Edits to a minibinder against a DUF695 domain-containing protein

The starting design was a 63-residue minibinder that laid its first strand alongside a strand of the target, a DUF695 domain-containing protein. Its other strands reached across the target's sheet to a neighbouring loop and helix.

Target sequence: MTEQPHEPEQEWLTATAMEDEYSVLFRLLPEIPQDISTADFPARVEIIWSYTSPNATGMPGPEDQQQMNQFEEQLVEIWLKTGLGHLTMLITGNQICEWQWYLRDAELALQVLNEALADAAPLPIEFHTEADPDWYAYSNFMEQVTA

Starting binder: GYEFILIPRLAGGKDPVYVLFEGDVIIFSLNEKGNLDIMVVEEDDPKYDYYLKKYEEFRKAQQ

Folding the sequences together gives this model.
Amino acid sequence: MTEQPHEPEQEWLTATAMEDEYSVLFRLLPEIPQDISTADFPARVEIIWSYTSPNATGMPGPEDQQQMNQFEEQLVEIWLKTGLGHLTMLITGNQICEWQWYLRDAELALQVLNEALADAAPLPIEFHTEADPDWYAYSNFMEQVTA
Amino acid sequence: GYEFILIPRLAGGKDPVYVLFEGDVIIFSLNEKGNLDIMVVEEDDPKYDYYLKKYEEFRKAQQ
């Protein structure tokens, strides 16, 4: 049973690139969902998870991967399934994993996340937010990938 | 900047993506829950020749 809150992986695009001599994997929402208005999700949030790679490739080891996957599933539960946001991009490599989300309200969404993490051990994450009601950062990046 | 290599979409988690990085083979696949699974096969791994061949087949299919 593979019912996922986010789009099935078969519908997501995969791309790779070299960044600072490391291979980086991109998993990308292929298009803006037909049933939403981007203006309803104007807050672009980048979540950056830092790990130490156990090898020269810069990719995460199994334990870090498991923790990052659990965190992603939690974000899906509290943001996607609740209608607070949409995941548009997942970037892995070079000692970091980054999720890019578009949210209805960054302050509310981050408050919900902080409450969900209240009893958990600290995670190696940083947050960066900006207003992007047209999803320009996403659309511009997708044009570069598919050009 | 980035030089992108667009890779065919994973079909039900059965079509892994292979990258060659400084001799090591990196394999991207999806686990049973649809989460990303990354495996690195170094040149001294007993299965290295098997995975290198898989990488070569993958790259040829991209042409």

Binder I5 and I7 made backbone hydrogen bonds with target T16 and T14, while binder F4 sat among target A17, F26, F141, Q144 and V145. The fourth strand met the target helix at Q65, N69 and E73. All structures and effects here came from computed predictions, and none was measured. Each round started from the best design so far, the parent.

Round 1 made V19P in the second strand, where valine rested against target T16. The variant was predicted to bind far less tightly than the parent and could not be placed reliably. Proline lacks a backbone NH and probably disrupted the strand.

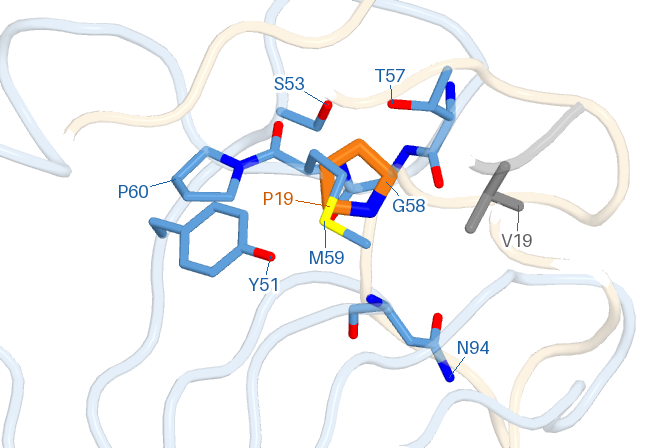
V19P laid onto the parent's pose near target Y51, T57 and M59, with the old side chain gray, the new one orange and target residues blue. Throughout, dashed lines are the polar contacts of just the one model drawn; a bond that most other predictions lack is treated as absent in the text.

Round 2 tried R9W, replacing an arginine that lay against target E11 and hydrogen bonded to its backbone. The predicted interaction was greatly strengthened, and this became the parent. W9 paired backbones with target W12 and touched W12, T14 and R27, suggesting that longer strand pairing helped in this setting.

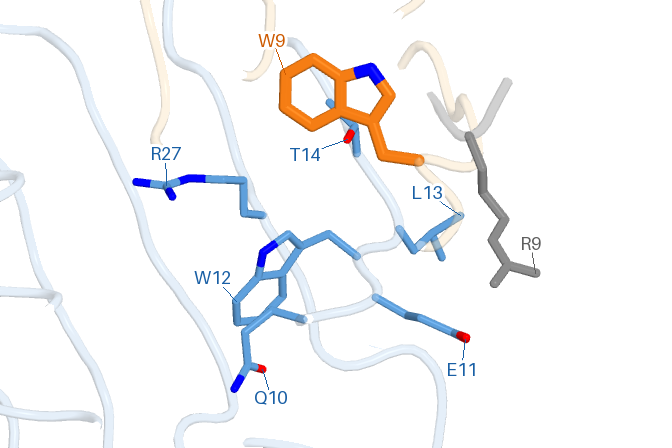
R9W beside target E11, W12, T14 and R27.

Round 3 combined W9V+F21N+I38T. Besides that tryptophan, it replaced a ring lying against target M18, E21, Y22, S23 and T57, and an isoleucine against M59, P60 and Q65. These edits were predicted to leave a far poorer binder. No dependable pose emerged, perhaps because so much nonpolar surface disappeared at once.

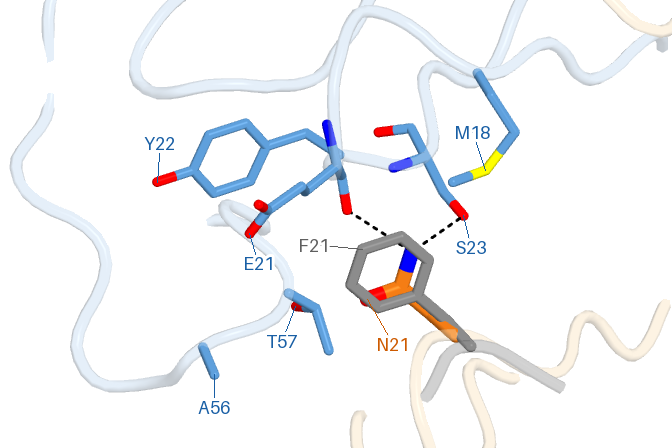
F21N with target M18, Y22, S23 and T57.

In round 4, I26W+L36S changed an isoleucine touching target T57 and a leucine touching L25 and R27, its backbone bonded to N69. The variant was expected to bind far more weakly, and its placement was uncertain. Crowding by tryptophan or loss of the leucine's packing could each have been responsible.

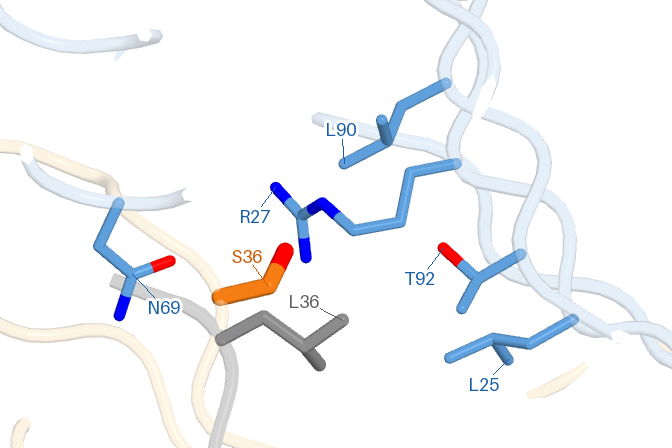
L36S with target L25, R27 and N69.

Round 5 made W9R+N35Q, changing the tryptophan beside target W12 and an asparagine that touched N69 and hydrogen bonded to E73. The modelled interaction was roughly preserved. R9 only grazed target W12 and L13, while Q35 bonded to the backbone of target N69. The contacts did not explain why losing tryptophan cost so little after round 2.

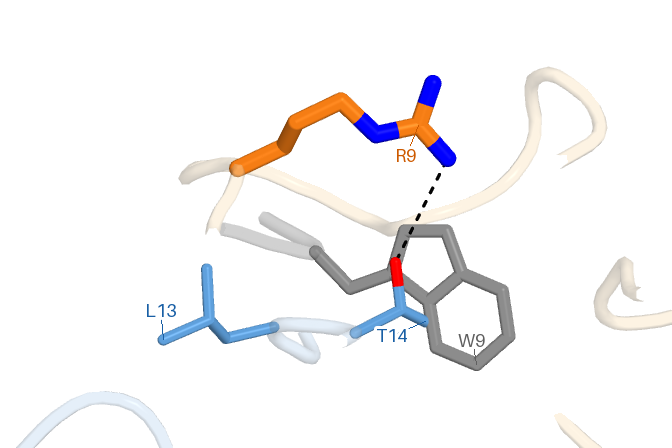
W9R near target L13 and T14, with the old binder laid onto the new pose.

Round 6 isolated N35Q, at that same asparagine. Predicted binding was essentially unchanged. Glutamine kept contact with target N69 but gave up E73, so that hydrogen bond appeared dispensable.

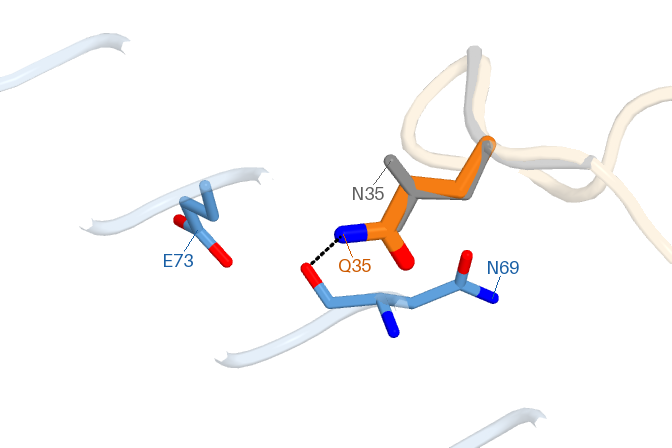
N35Q facing target N69 and E73.

Round 7 tried Y2I+V17L+L36F. The tyrosine had touched target E19, the valine had skimmed T16, and the leucine had met L25 and R27. The variant was predicted to bind about as tightly as the parent. In a shifted pose, I2 had no steady partner, L17 covered target T14 to T16, and F36 reached target Q65, M68 and L90 while keeping the N69 bond. Gains and losses may have cancelled.

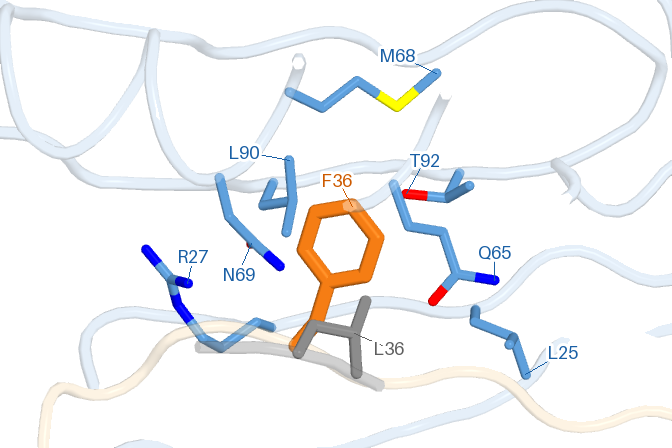
L36F among target L25, Q65, M68, N69 and L90.

Round 8, E3N+N35H+L36I, altered a glutamate loosely adjoining target T16 to M18 and both residues beside N69. The predicted interaction was greatly weakened. N3 and H35 kept their predecessors' contacts, but I36 lost the backbone bond to target N69, and binder W9 lost its pairing with target W12. Isoleucine's branching near the backbone may have contributed, though it was not tested alone.

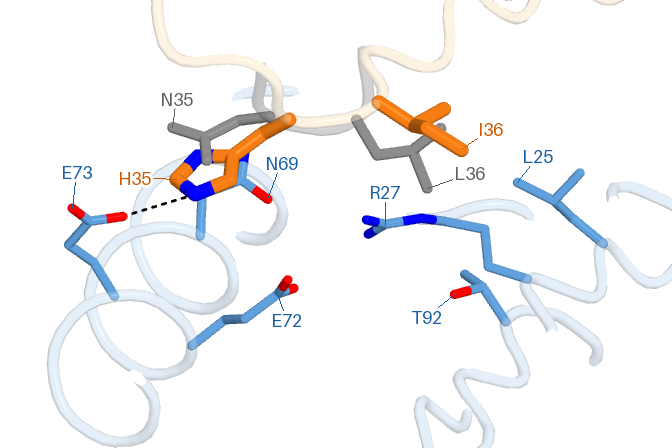
L36I and N35H with target L25, R27, N69 and E73.

Round 9 made P8E+F28Y+N35Q. The proline had brushed target W12 and L13, the phenylalanine lay on L25 and M59, and the asparagine met N69 and E73. The set was predicted to give a better binder and was carried forward. E8 took over from binder I7 in pairing with the backbone of target T14, Y28 hydrogen bonded to that threonine, and Q35 bonded to target N69. A new backbone NH and a new hydroxyl plausibly helped, but their shares could not be separated.

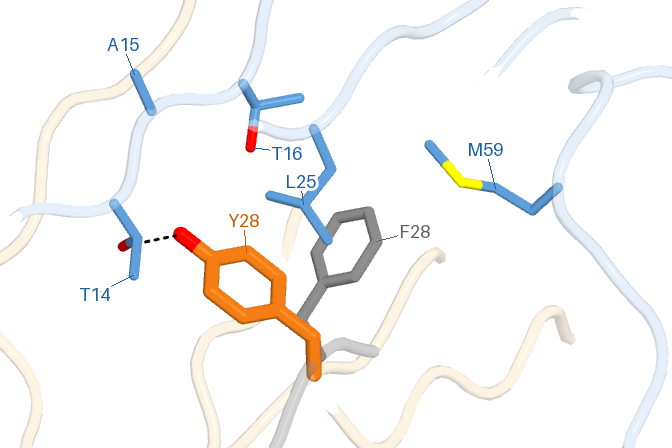
F28Y with target T14, L25 and M59.

Round 10 tested Y28L, replacing the tyrosine that engaged target T14 and L25. Taken alone, this edit was predicted to loosen binding greatly. Leucine kept L25 but lost T14, suggesting that the site rewarded a ring's reach and a polar tip beyond simple hydrophobicity.

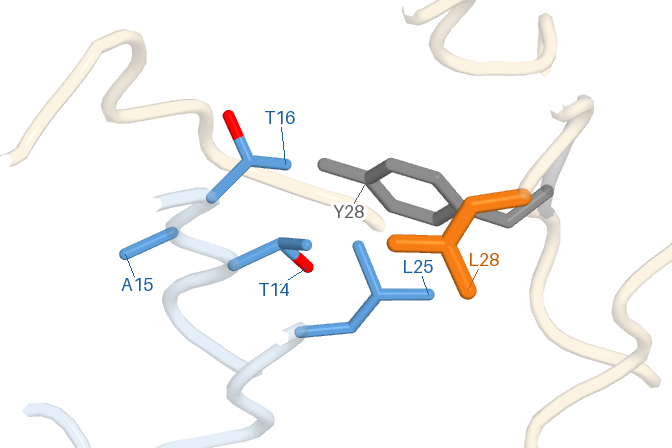
Y28L beside target T14, T16 and L25.

Round 11 made I5S+L10R. The isoleucine lay along target T16 and A17, and the leucine touched T14 and paired backbones with W12. The computed interaction was weakened. S5 kept its backbone pairing and added a hydrogen bond to target T16 but lost its packing, while R10 merely grazed target L13. The polar replacements probably supported the strand junction less well.

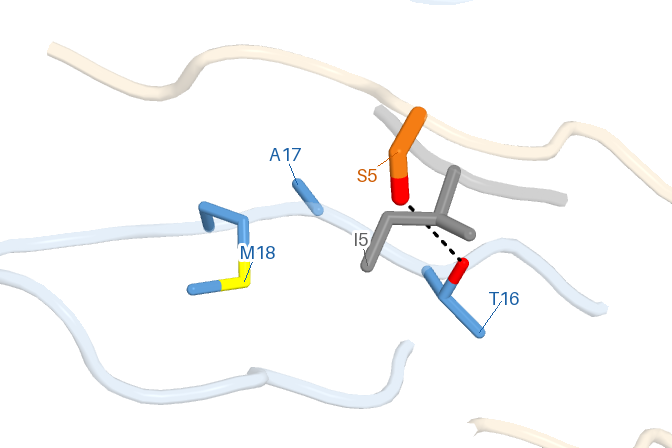
I5S alongside target T16, A17 and M18.

Round 12 tried W9R+G12P. By now the tryptophan lay against target E11, L13 and P30, and the loop glycine hardly reached E9. The pair was predicted to improve binding, and the variant became the parent. R9 formed a salt bridge with target E11, while P12 made only glancing contacts. Charge pairing, a stiffer loop, or both may have helped.

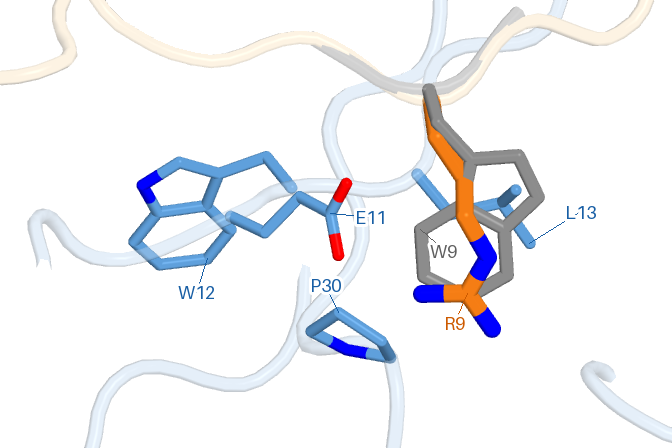
W9R with target E11, L13 and P30.

Round 13 made L36M at the leucine against target L25 and R27. The variant was expected to bind about as tightly as the parent. Methionine kept those contacts and the N69 backbone bond and also reached target L90, apparently an equivalent nonpolar fit.

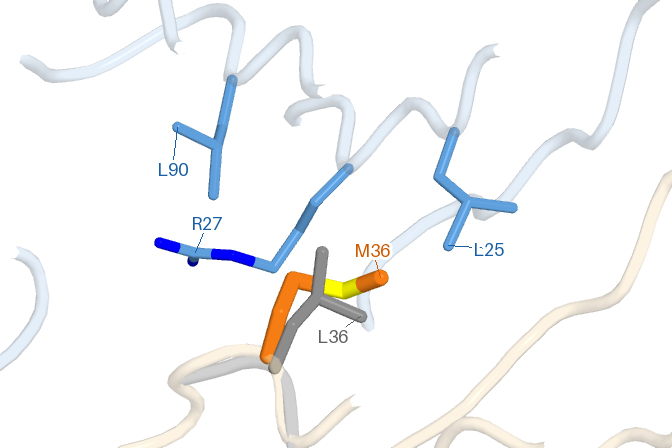
L36M among target L25, R27 and L90.

In round 14, L6V+I7V shortened a leucine paired with target T16 and an isoleucine touching L13 and V145. The predicted interaction was preserved. The valines kept those contacts, probably because valine suits a strand and still reached far enough.

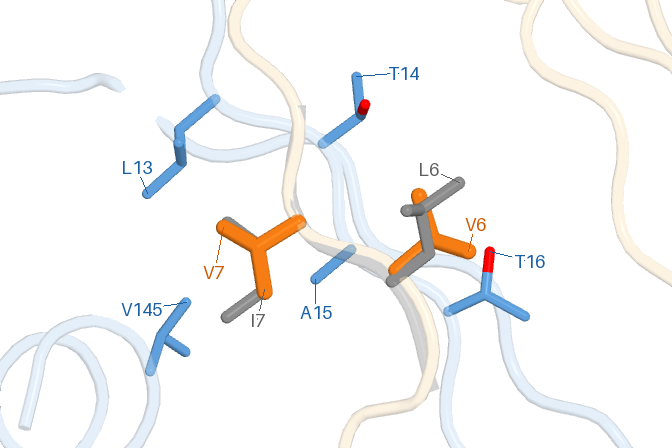
I7V and L6V with target L13, T16 and V145.

Round 15, R9Y, replaced the arginine bridging to target E11. Against the parent, it was predicted to leave binding about unchanged. Tyrosine lay against target E11, L13 and P30, so packing seemed able to stand in for the salt bridge.

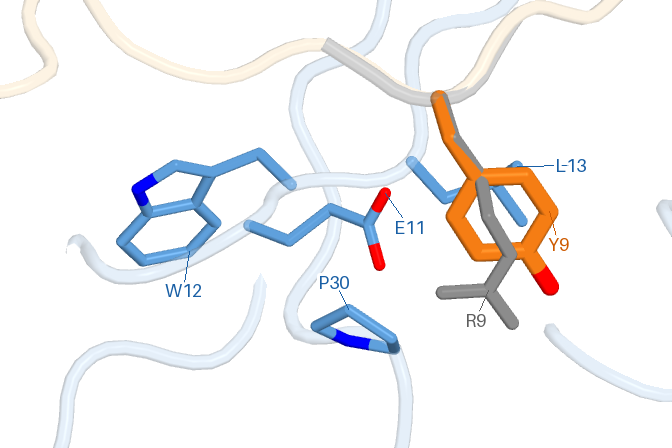
R9Y near target E11, L13 and P30.

Round 16 combined E8Q+A11I+F21Y, at residues that respectively paired with target T14, touched E11, and lay against M18, Y22, S23 and T57. The variant was predicted to bind far less tightly. Local contacts survived, and Y21 added a bond to the backbone of target E21. However, binder L36 lost target L25 and N69, and binder E42 lost its bond to target A56, hinting at a disturbed fit farther away.

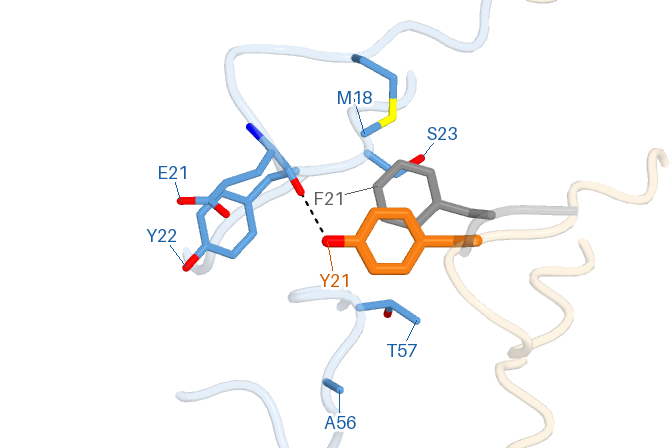
F21Y with target M18, E21, Y22, S23 and T57.

Round 17 made I7V+V19T+E22S, where the old residues touched target L13 and V145, rested on T16, and skimmed E21, respectively. The modelled interaction held about level. V7 and T19 kept their contacts, probably through similar branched shapes, while S22 had no lasting partner.

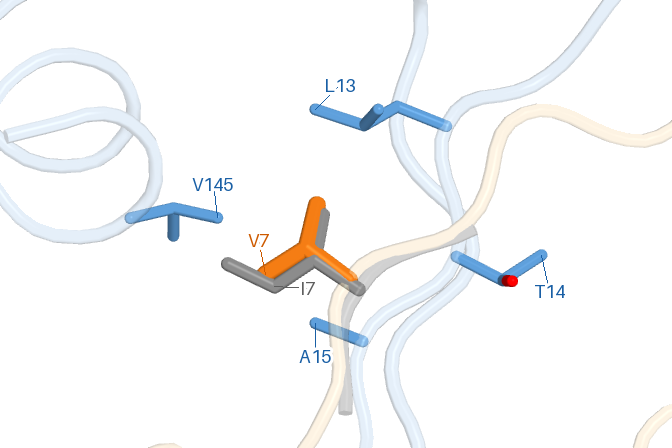
I7V beside target L13 and V145.

Round 18 tested L30N, at a third-strand leucine resting on target W12. It was predicted to leave a far poorer binder. Asparagine only brushed target R27, and binder F4 lost target A15, A17 and F26. Removing the nonpolar partner of the tryptophan may have unsettled the wider interface.

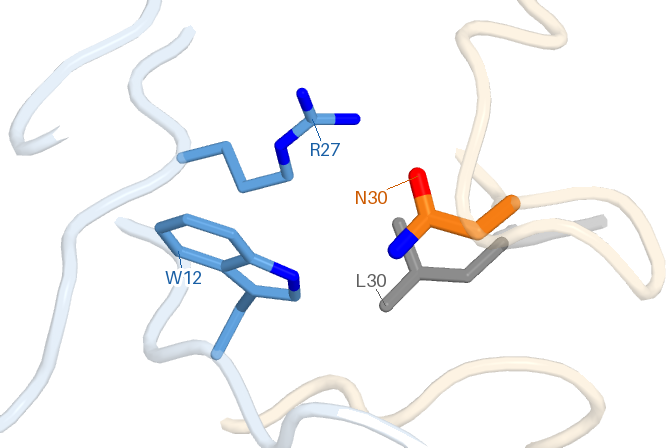
L30N with target W12 and R27.

Round 19 made E3H, where glutamate paired backbones with target M18. The variant was predicted to bind about as tightly as the parent. Histidine kept the pairing, which presumably depended little on the side chain.

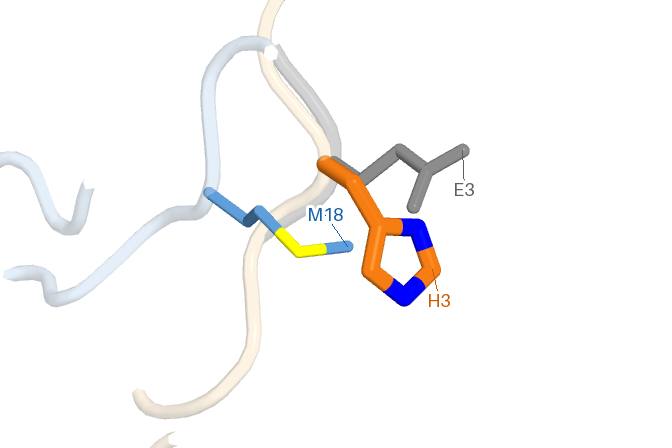
E3H beside target M18.

The best design was that of round 12, predicted to bind far better than the start and with a confidently modelled interface. It carried P8E+G12P+F28Y+N35Q, with position 9 back at arginine.

Final binder: GYEFILIERLAPGKDPVYVLFEGDVIIYSLNEKGQLDIMVVEEDDPKYDYYLKKYEEFRKAQQ

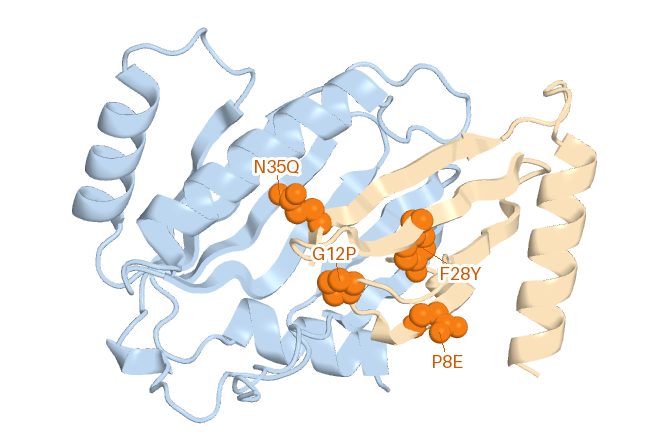
The final complex, with the target pale blue, the binder pale orange and side chains that differ from the start as orange spheres.

The predictions favored a first strand whose backbone paired with target W12, T14, T16 and M18, and a tyrosine at binder position 28 spanning target T14 and L25. They also favored leucine at binder position 30 against target W12, and leucine or methionine at 36 with its backbone bonded to target N69. Nonpolar binder residues F4, I5, L10, F21 and I38 filled out the interface, though the evidence for them came only from contacts or combined edits. Binder positions 3, 6, 7 and 35 tolerated substitution, and position 9 accepted arginine or an aromatic ring, depending on its surroundings. The predictions argued against proline within the second strand, leucine at 28, polar replacements for packed nonpolar side chains, and combinations that gained a local hydrogen bond while loosening the fourth strand's contacts.